The target was the transcription elongation factor GreA/GreB C-terminal domain-containing protein, possibly a single domain of it.

Target sequence: MLARVLSYCNSASCFNHRLFQCQQHRVLQHPLLLSELMHRFEQLQRRASRIHPLAEVGSEITVRQVLSHGRAGKALTFQLVEPSRANPDRGQISYLSPIGLASLALPLGAEFSVFLGANESRWRLIALNRKGASNE

Starting minibinder: SAREIVEENFRELSRRLMEKGSTMRDLKREFRAFLRRLRRKFEGAGSEEGLRILERIEAVYYPHYRGELQ

Backbone model:
Amino acid sequence: MLARVLSYCNSASCFNHRLFQCQQHRVLQHPLLLSELMHRFEQLQRRASRIHPLAEVGSEITVRQVLSHGRAGKALTFQLVEPSRANPDRGQISYLSPIGLASLALPLGAEFSVFLGANESRWRLIALNRKGASNE
Amino acid sequence: SAREIVEENFRELSRRLMEKGSTMRDLKREFRAFLRRLRRKFEGAGSEEGLRILERIEAVYYPHYRGELQ
Repeated sequence: MLARVLSYCNSASCFNHRLFQCQQHRVLQHPLLLSELMHRFEQLQRRASRIHPLAEVGSEITVRQVLSHGRAGKALTFQLVEPSRANPDRGQISYLSPIGLASLALPLGAEFSVFLGANESRWRLIALNRKGASNE
Repeated sequence: SAREIVEENFRELSRRLMEKGSTMRDLKREFRAFLRRLRRKFEGAGSEEGLRILERIEAVYYPHYRGELQ
């Protein structure tokens, strides 16, 4: 099940999978998911986030799937964006997508789970480039 | 029931969030207003069940929220 997420990426764009699609209705209509979002917003607002880089809106991040027994899976690079700017074909992934919500506000090296129903996938944040750090 | 009141207010919150767009600032503002509205309603009705539900929501959504209010 978990390996199938990456095996469906048989085109130039691996971001067509449900993990990367904005799920605004799901998040904004579910108290627990909305709570998770609000908690991550609070973490991003703290002064400490400016000292220790976190995956914030506008960040370009690289995540790698963690397979059974800790084996490394495929790595994917994308930009976290506001839902209105979501464009998975161009690697712009909404923080309301399953993987966007799960990775928001995480520091470099963090492991996290993403659930699609009962199916769990495990990931690690292996690269983080804050917007503005690349002098753009 | 208290649960039904929460569910109705969540549906209204969702409608407003879908209409107001998606910036972090707007989402936070609407969510805080929703929590205040529920608190007023349950306190006004003397609903202990409603306040317990609200406390659980607040503990999940804003882990530090209760500390600041107490």

Nothing was measured; all structures and effects on binding were computed.

Variant F10W/I57L changed the binder's first and third helices. The starting design had no reliable pose, so neither old residue had known partners. The variant was predicted to underperform the start, which remained the running best. Its placement was also uncertain, leaving the result unexplained.

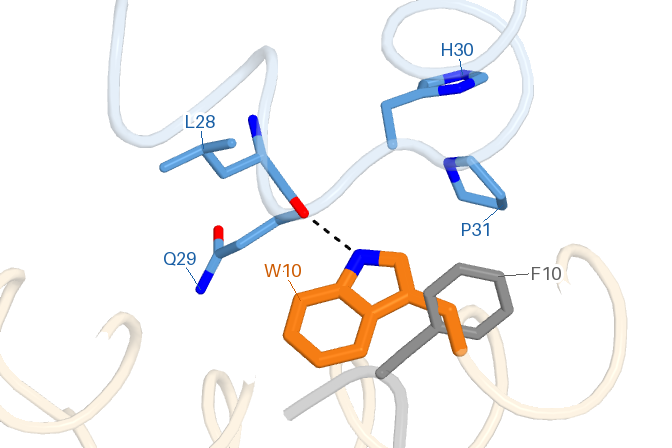
F10W beside target L28, Q29, H30 and P31, with the old side chain gray, the new one orange and target residues blue. Here and below, any dashes link polar atoms that lie close in one sampled model; some don't hold up in repeat predictions, and the text doesn't count them.

G67A added a methyl group in the binder's tail loop, where the glycine's partners were unknown. Predicted affinity was essentially unaltered. The alanine made no lasting contact with the target, and the replacement was not kept.

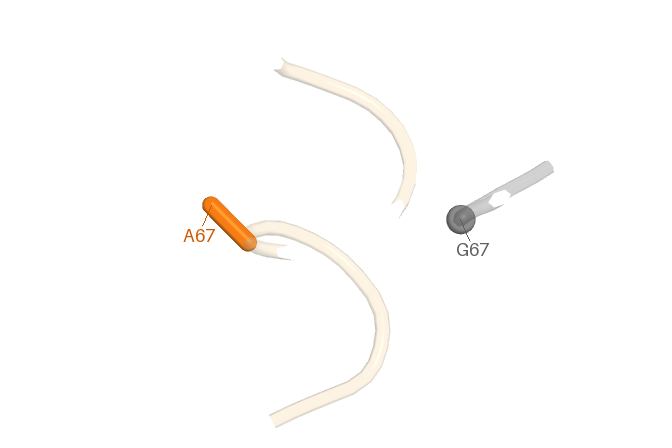
G67A, with the old binder overlaid on the new pose and no target residue close enough to draw.

M24G removed a second-helix side chain whose contacts were undefined. This variant was predicted to bind less tightly than the running best. No dependable pose emerged, though glycine generally destabilises helices.

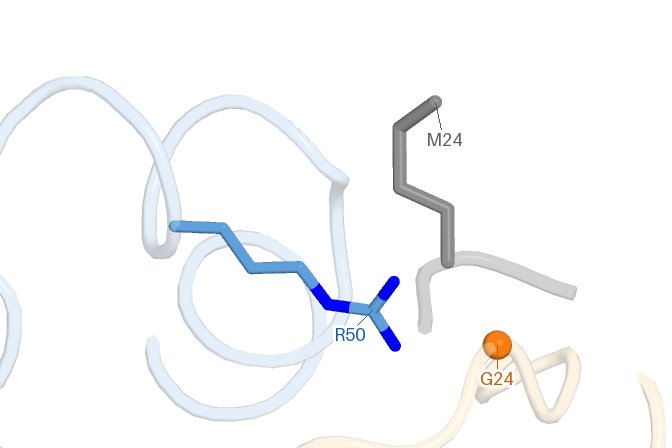
M24G near target R50, with the old binder overlaid on the new pose.

L17A shortened a first-helix leucine, also without assigned partners. Interaction with the target was predicted to be disfavoured. The pose stayed unresolved, so lost hydrophobic surface was only a possible cause.

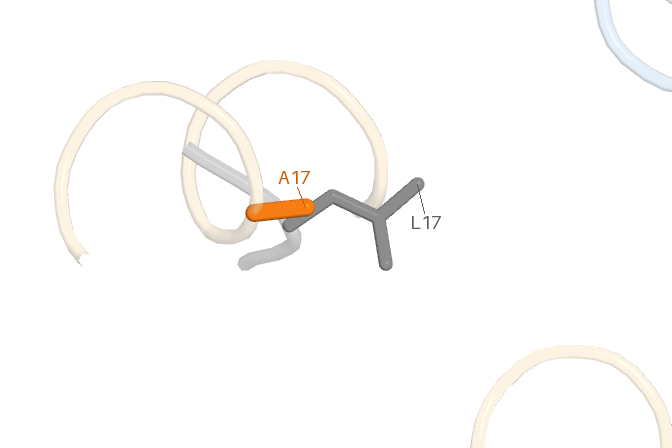
L17A, with the old binder overlaid on the new pose and no target residue within drawing range.

S14N put an amide in place of a first-helix hydroxyl with no established contacts. Modelled binding was reduced, and there was no trustworthy pose to show why.

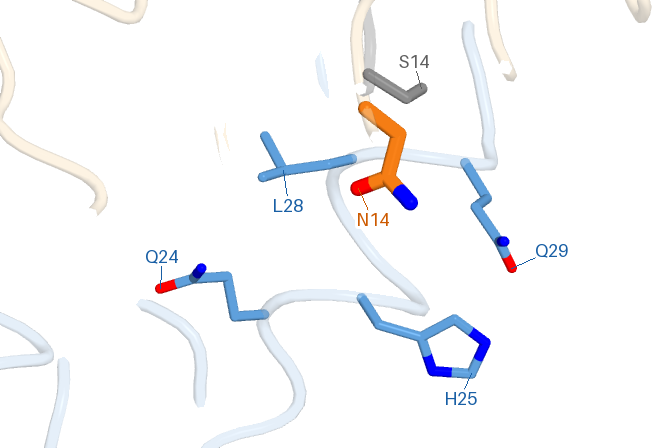
S14N with target Q24, H25, L28 and Q29.

K28V/F31L exchanged a lysine and an aromatic residue in the second helix, neither yet located on the target, for aliphatic ones. The pair underperformed the running best in the prediction. Docking remained uncertain, and the two effects could not be separated.

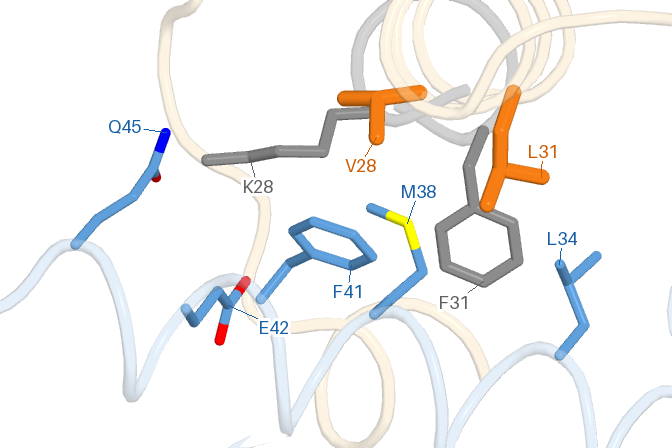
K28V/F31L with target L34, M38, F41, E42 and Q45.

F10Q/P63G altered the first helix and the tail loop, again at residues without known partners. Predicted affinity improved, and this became the running best. A defined pose appeared, with binder Q10 hydrogen-bonding to the backbone of target L28 and resting against Q29 and P31. Binder G63 only grazed target H39. An amide can satisfy an exposed backbone group as phenylalanine cannot, and glycine may have freed the tail, but neither replacement was tested alone.

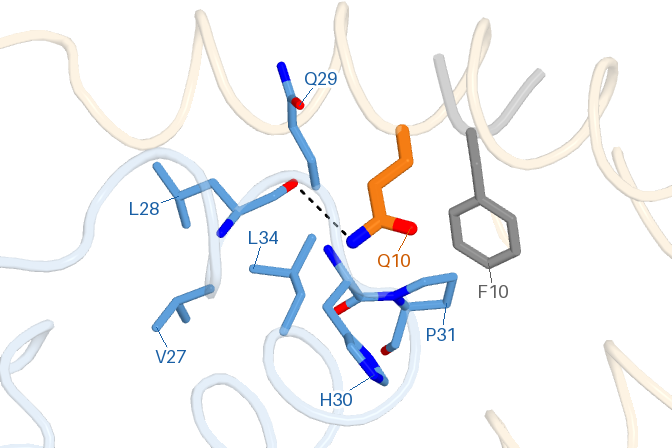
F10Q alongside target V27 through P31 and L34.

L17R/F31T replaced binder L17, which lay against target L34, and binder F31, which covered target S35 and M38. The variant was predicted to bind less tightly than the running best. The pose became unreliable, plausibly because a charge and a small polar group suited this largely hydrophobic surface poorly.

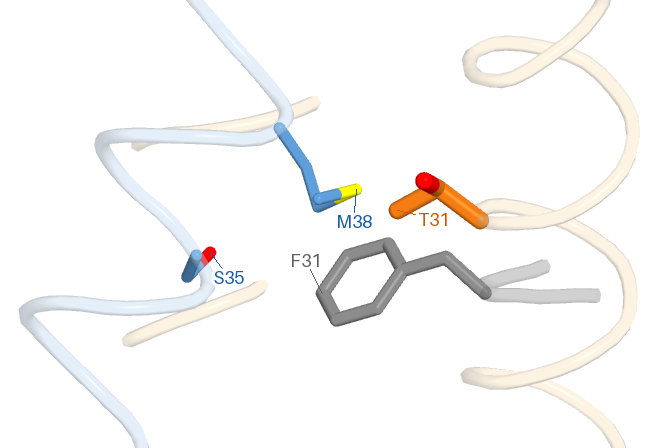
F31T with target S35 and M38, the variant overlaid on the earlier pose.

F31Q/V60I changed the same phenylalanine along with third-helix V60, which touched target S35 and E36. Interaction was predicted to be strongly disfavoured. Again the binder could not be placed with confidence. Loss of the ring, crowding by isoleucine or both could have been responsible.

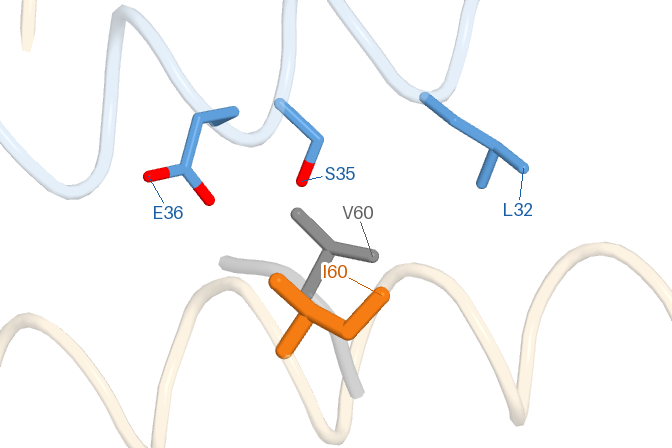
V60I with target L32, S35 and E36, the variant overlaid on the earlier pose.

K28I replaced a second-helix lysine that lay against target E42 and formed a salt bridge with it. Modelled binding improved greatly, making this the running best. The isoleucine still touched E42 and added target F41, while binder M24 gained target L44. Covering the hydrophobic face of this target helix was apparently worth more than an exposed ion pair. The earlier valine here had come with F31L and on a different parent, so it did not contradict that reading.

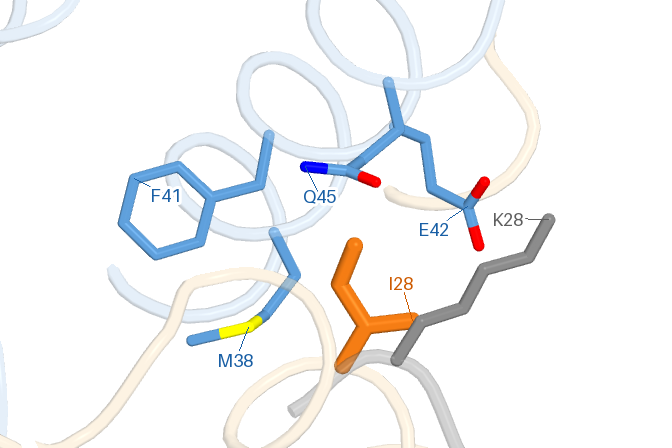
K28I with target M38, F41, E42 and Q45.

M18Q made a first-helix residue polar where it had touched target Q24 and P83. It roughly matched the running best in the prediction and was not adopted. The glutamine hydrogen-bonded to target Q24 and leaned on L28, seemingly an even exchange.

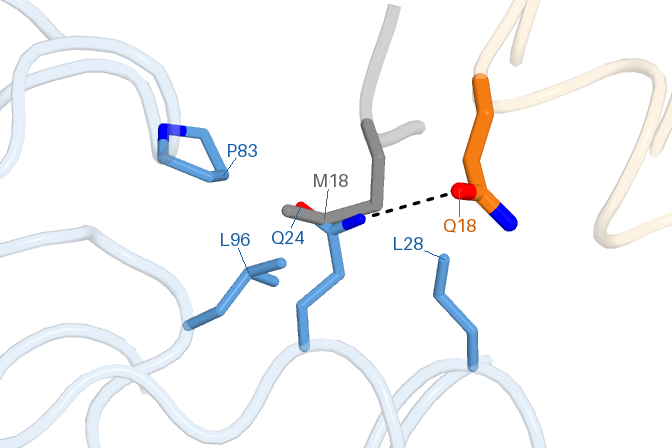
M18Q with target Q24, L28, P83 and L96.

M24R/V60P replaced binder M24, seated on target F41 and L44, and binder V60, on target S35 and E36. Predicted affinity was severely compromised. The pose shifted: the arginine kept only F41, the proline added target L32, and binder V6 and I28 lost target P31 and E42 respectively. New contacts elsewhere, including binder M18 with target H25, did not compensate. A charge on a hydrophobic patch and a proline in a helix were both plausible liabilities.

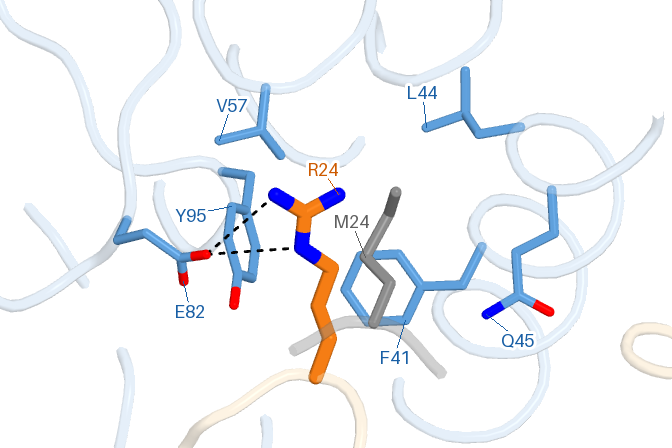
M24R with target F41, L44, Q45, V57, E82 and Y95.

M18F put a ring in place of the methionine touching target Q24 and P83. It was predicted to bind about as tightly as the running best and was not retained. The ring reached target L28, Y95 and L96 instead. With amide and aromatic side chains both tolerated, this position appeared permissive.

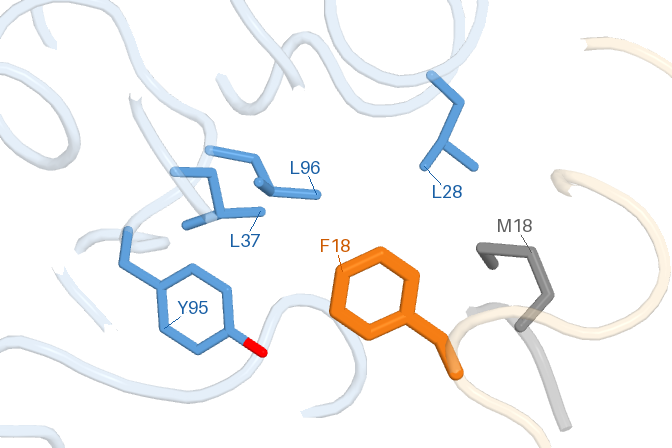
M18F with target L28, L37, Y95 and L96, the old binder overlaid on the new pose.

L27M/G67A/E68P changed second-helix L27, which contacted target M38 and F41, and two tail residues with no stable partners. Interaction was predicted to be favoured, and all three replacements entered the running best. Binder M27 kept the leucine's partners. Binder A67 settled against target L32 and E36, with a backbone hydrogen bond to E36, while P68 merely brushed target L33. Binder L69 gained target L101 and A102, although Y61 lost packing against target H39. A stiffer tail may have docked more readily, but G67A alone had been neutral in the starting design, and no single replacement could be credited.

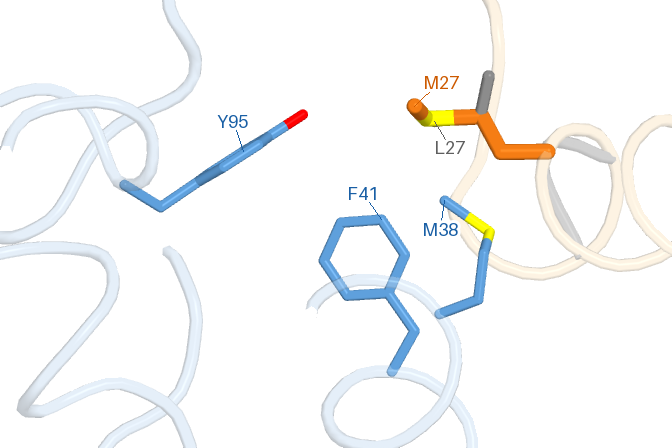
L27M with target M38, F41 and Y95.

F31I/A67M/L69I changed binder F31, then on target L34, S35 and M38, together with A67, on target L32 and E36, and L69, on target L101 and A102. Modelled binding fell sharply. The tail gained contacts: M67 added target L33, and I69 added target P98 and a backbone hydrogen bond with F115. Binder I28 and P68 also found new partners. However, I31 lost target S35, and binder V6, M27 and Q70 lost target P31, M38 and F115 respectively. Poorer packing around position 31 may have outweighed the gains, though this was not isolated.

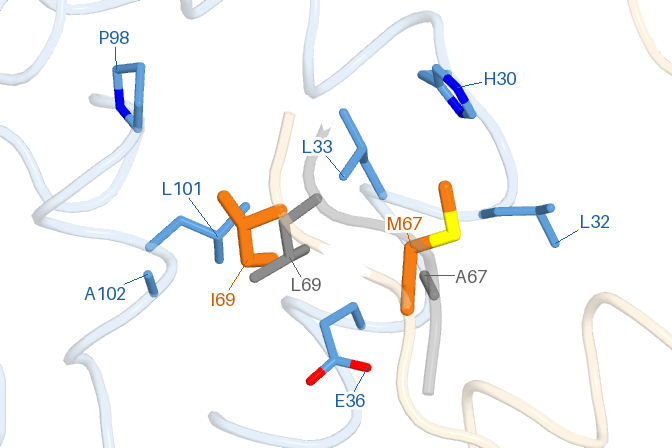
L69I and A67M with target H30, L32, L33, E36, P98, L101 and A102.

L17G/L69S removed the leucines touching target L34 and target L101 and A102, respectively. The variant was predicted to underperform the running best. The glycine held no persistent contact, and the serine lay against target F115 instead. Binder L13 lost target L34 and Q70 lost F115, while S14 gained a hydrogen bond to the target L28 backbone. That bond probably could not repay the lost hydrophobic packing.

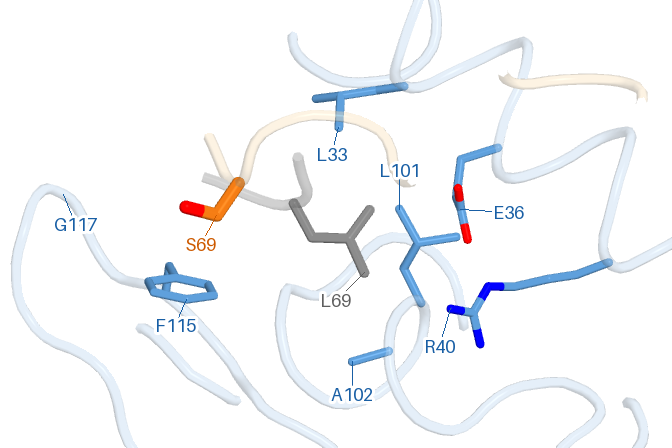
L69S with target L33, E36, R40, L101, A102, F115 and G117.

F31R put a positive charge in place of the binder ring covering target L34, S35 and M38. Predicted affinity was heavily compromised, and no credible pose remained. This lone replacement suggested that the site needed a large nonpolar side chain, consistent with the losses in every other variant that removed the ring.

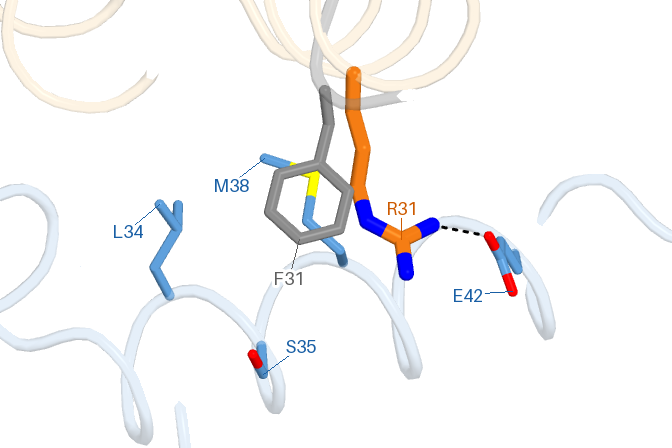
F31R with target L34, S35, M38 and E42.

The best design overall carried F10Q/L27M/K28I/P63G/G67A/E68P. It had a confidently modelled interface and was predicted to bind far better than the start.

Final minibinder: SAREIVEENQRELSRRLMEKGSTMRDMIREFRAFLRRLRRKFEGAGSEEGLRILERIEAVYYGHYRAPLQ

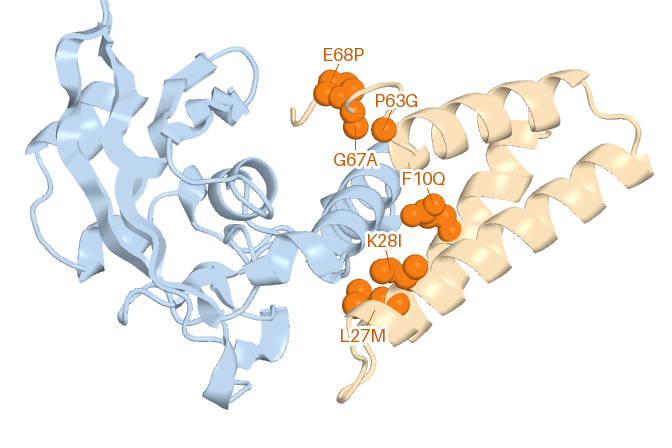
The final complex, with the target pale blue, the binder pale orange and side chains that differ from the start as orange spheres.

The predictions favoured hydrophobic coverage of the target helix face formed by L34, M38, F41 and L44. Binder F31 and I28 had the clearest support, the first as an aromatic ring over target L34, S35 and M38, the second as a branched nonpolar group against target F41 and E42. Binder L13, L17, M24 and M27 extended that surface, while R32 supplied a salt bridge to target E42.

Around this core, the favoured design used a glutamine at binder position 10 to reach the target L28 backbone, and V60 and Y61 to line the stretch from target S35 to E42. Its tail placed A67 against target L32 and E36, and L69 against L101 and A102. Evidence for positions 10, 60 and 69 came only from combined replacements, and position 18 tolerated varied chemistry. The predictions argued against replacing F31, putting charges or very small residues at binder positions 17 and 24, and probably placing glycine or proline within the helices. Extra peripheral contacts did not make up for disturbed core packing.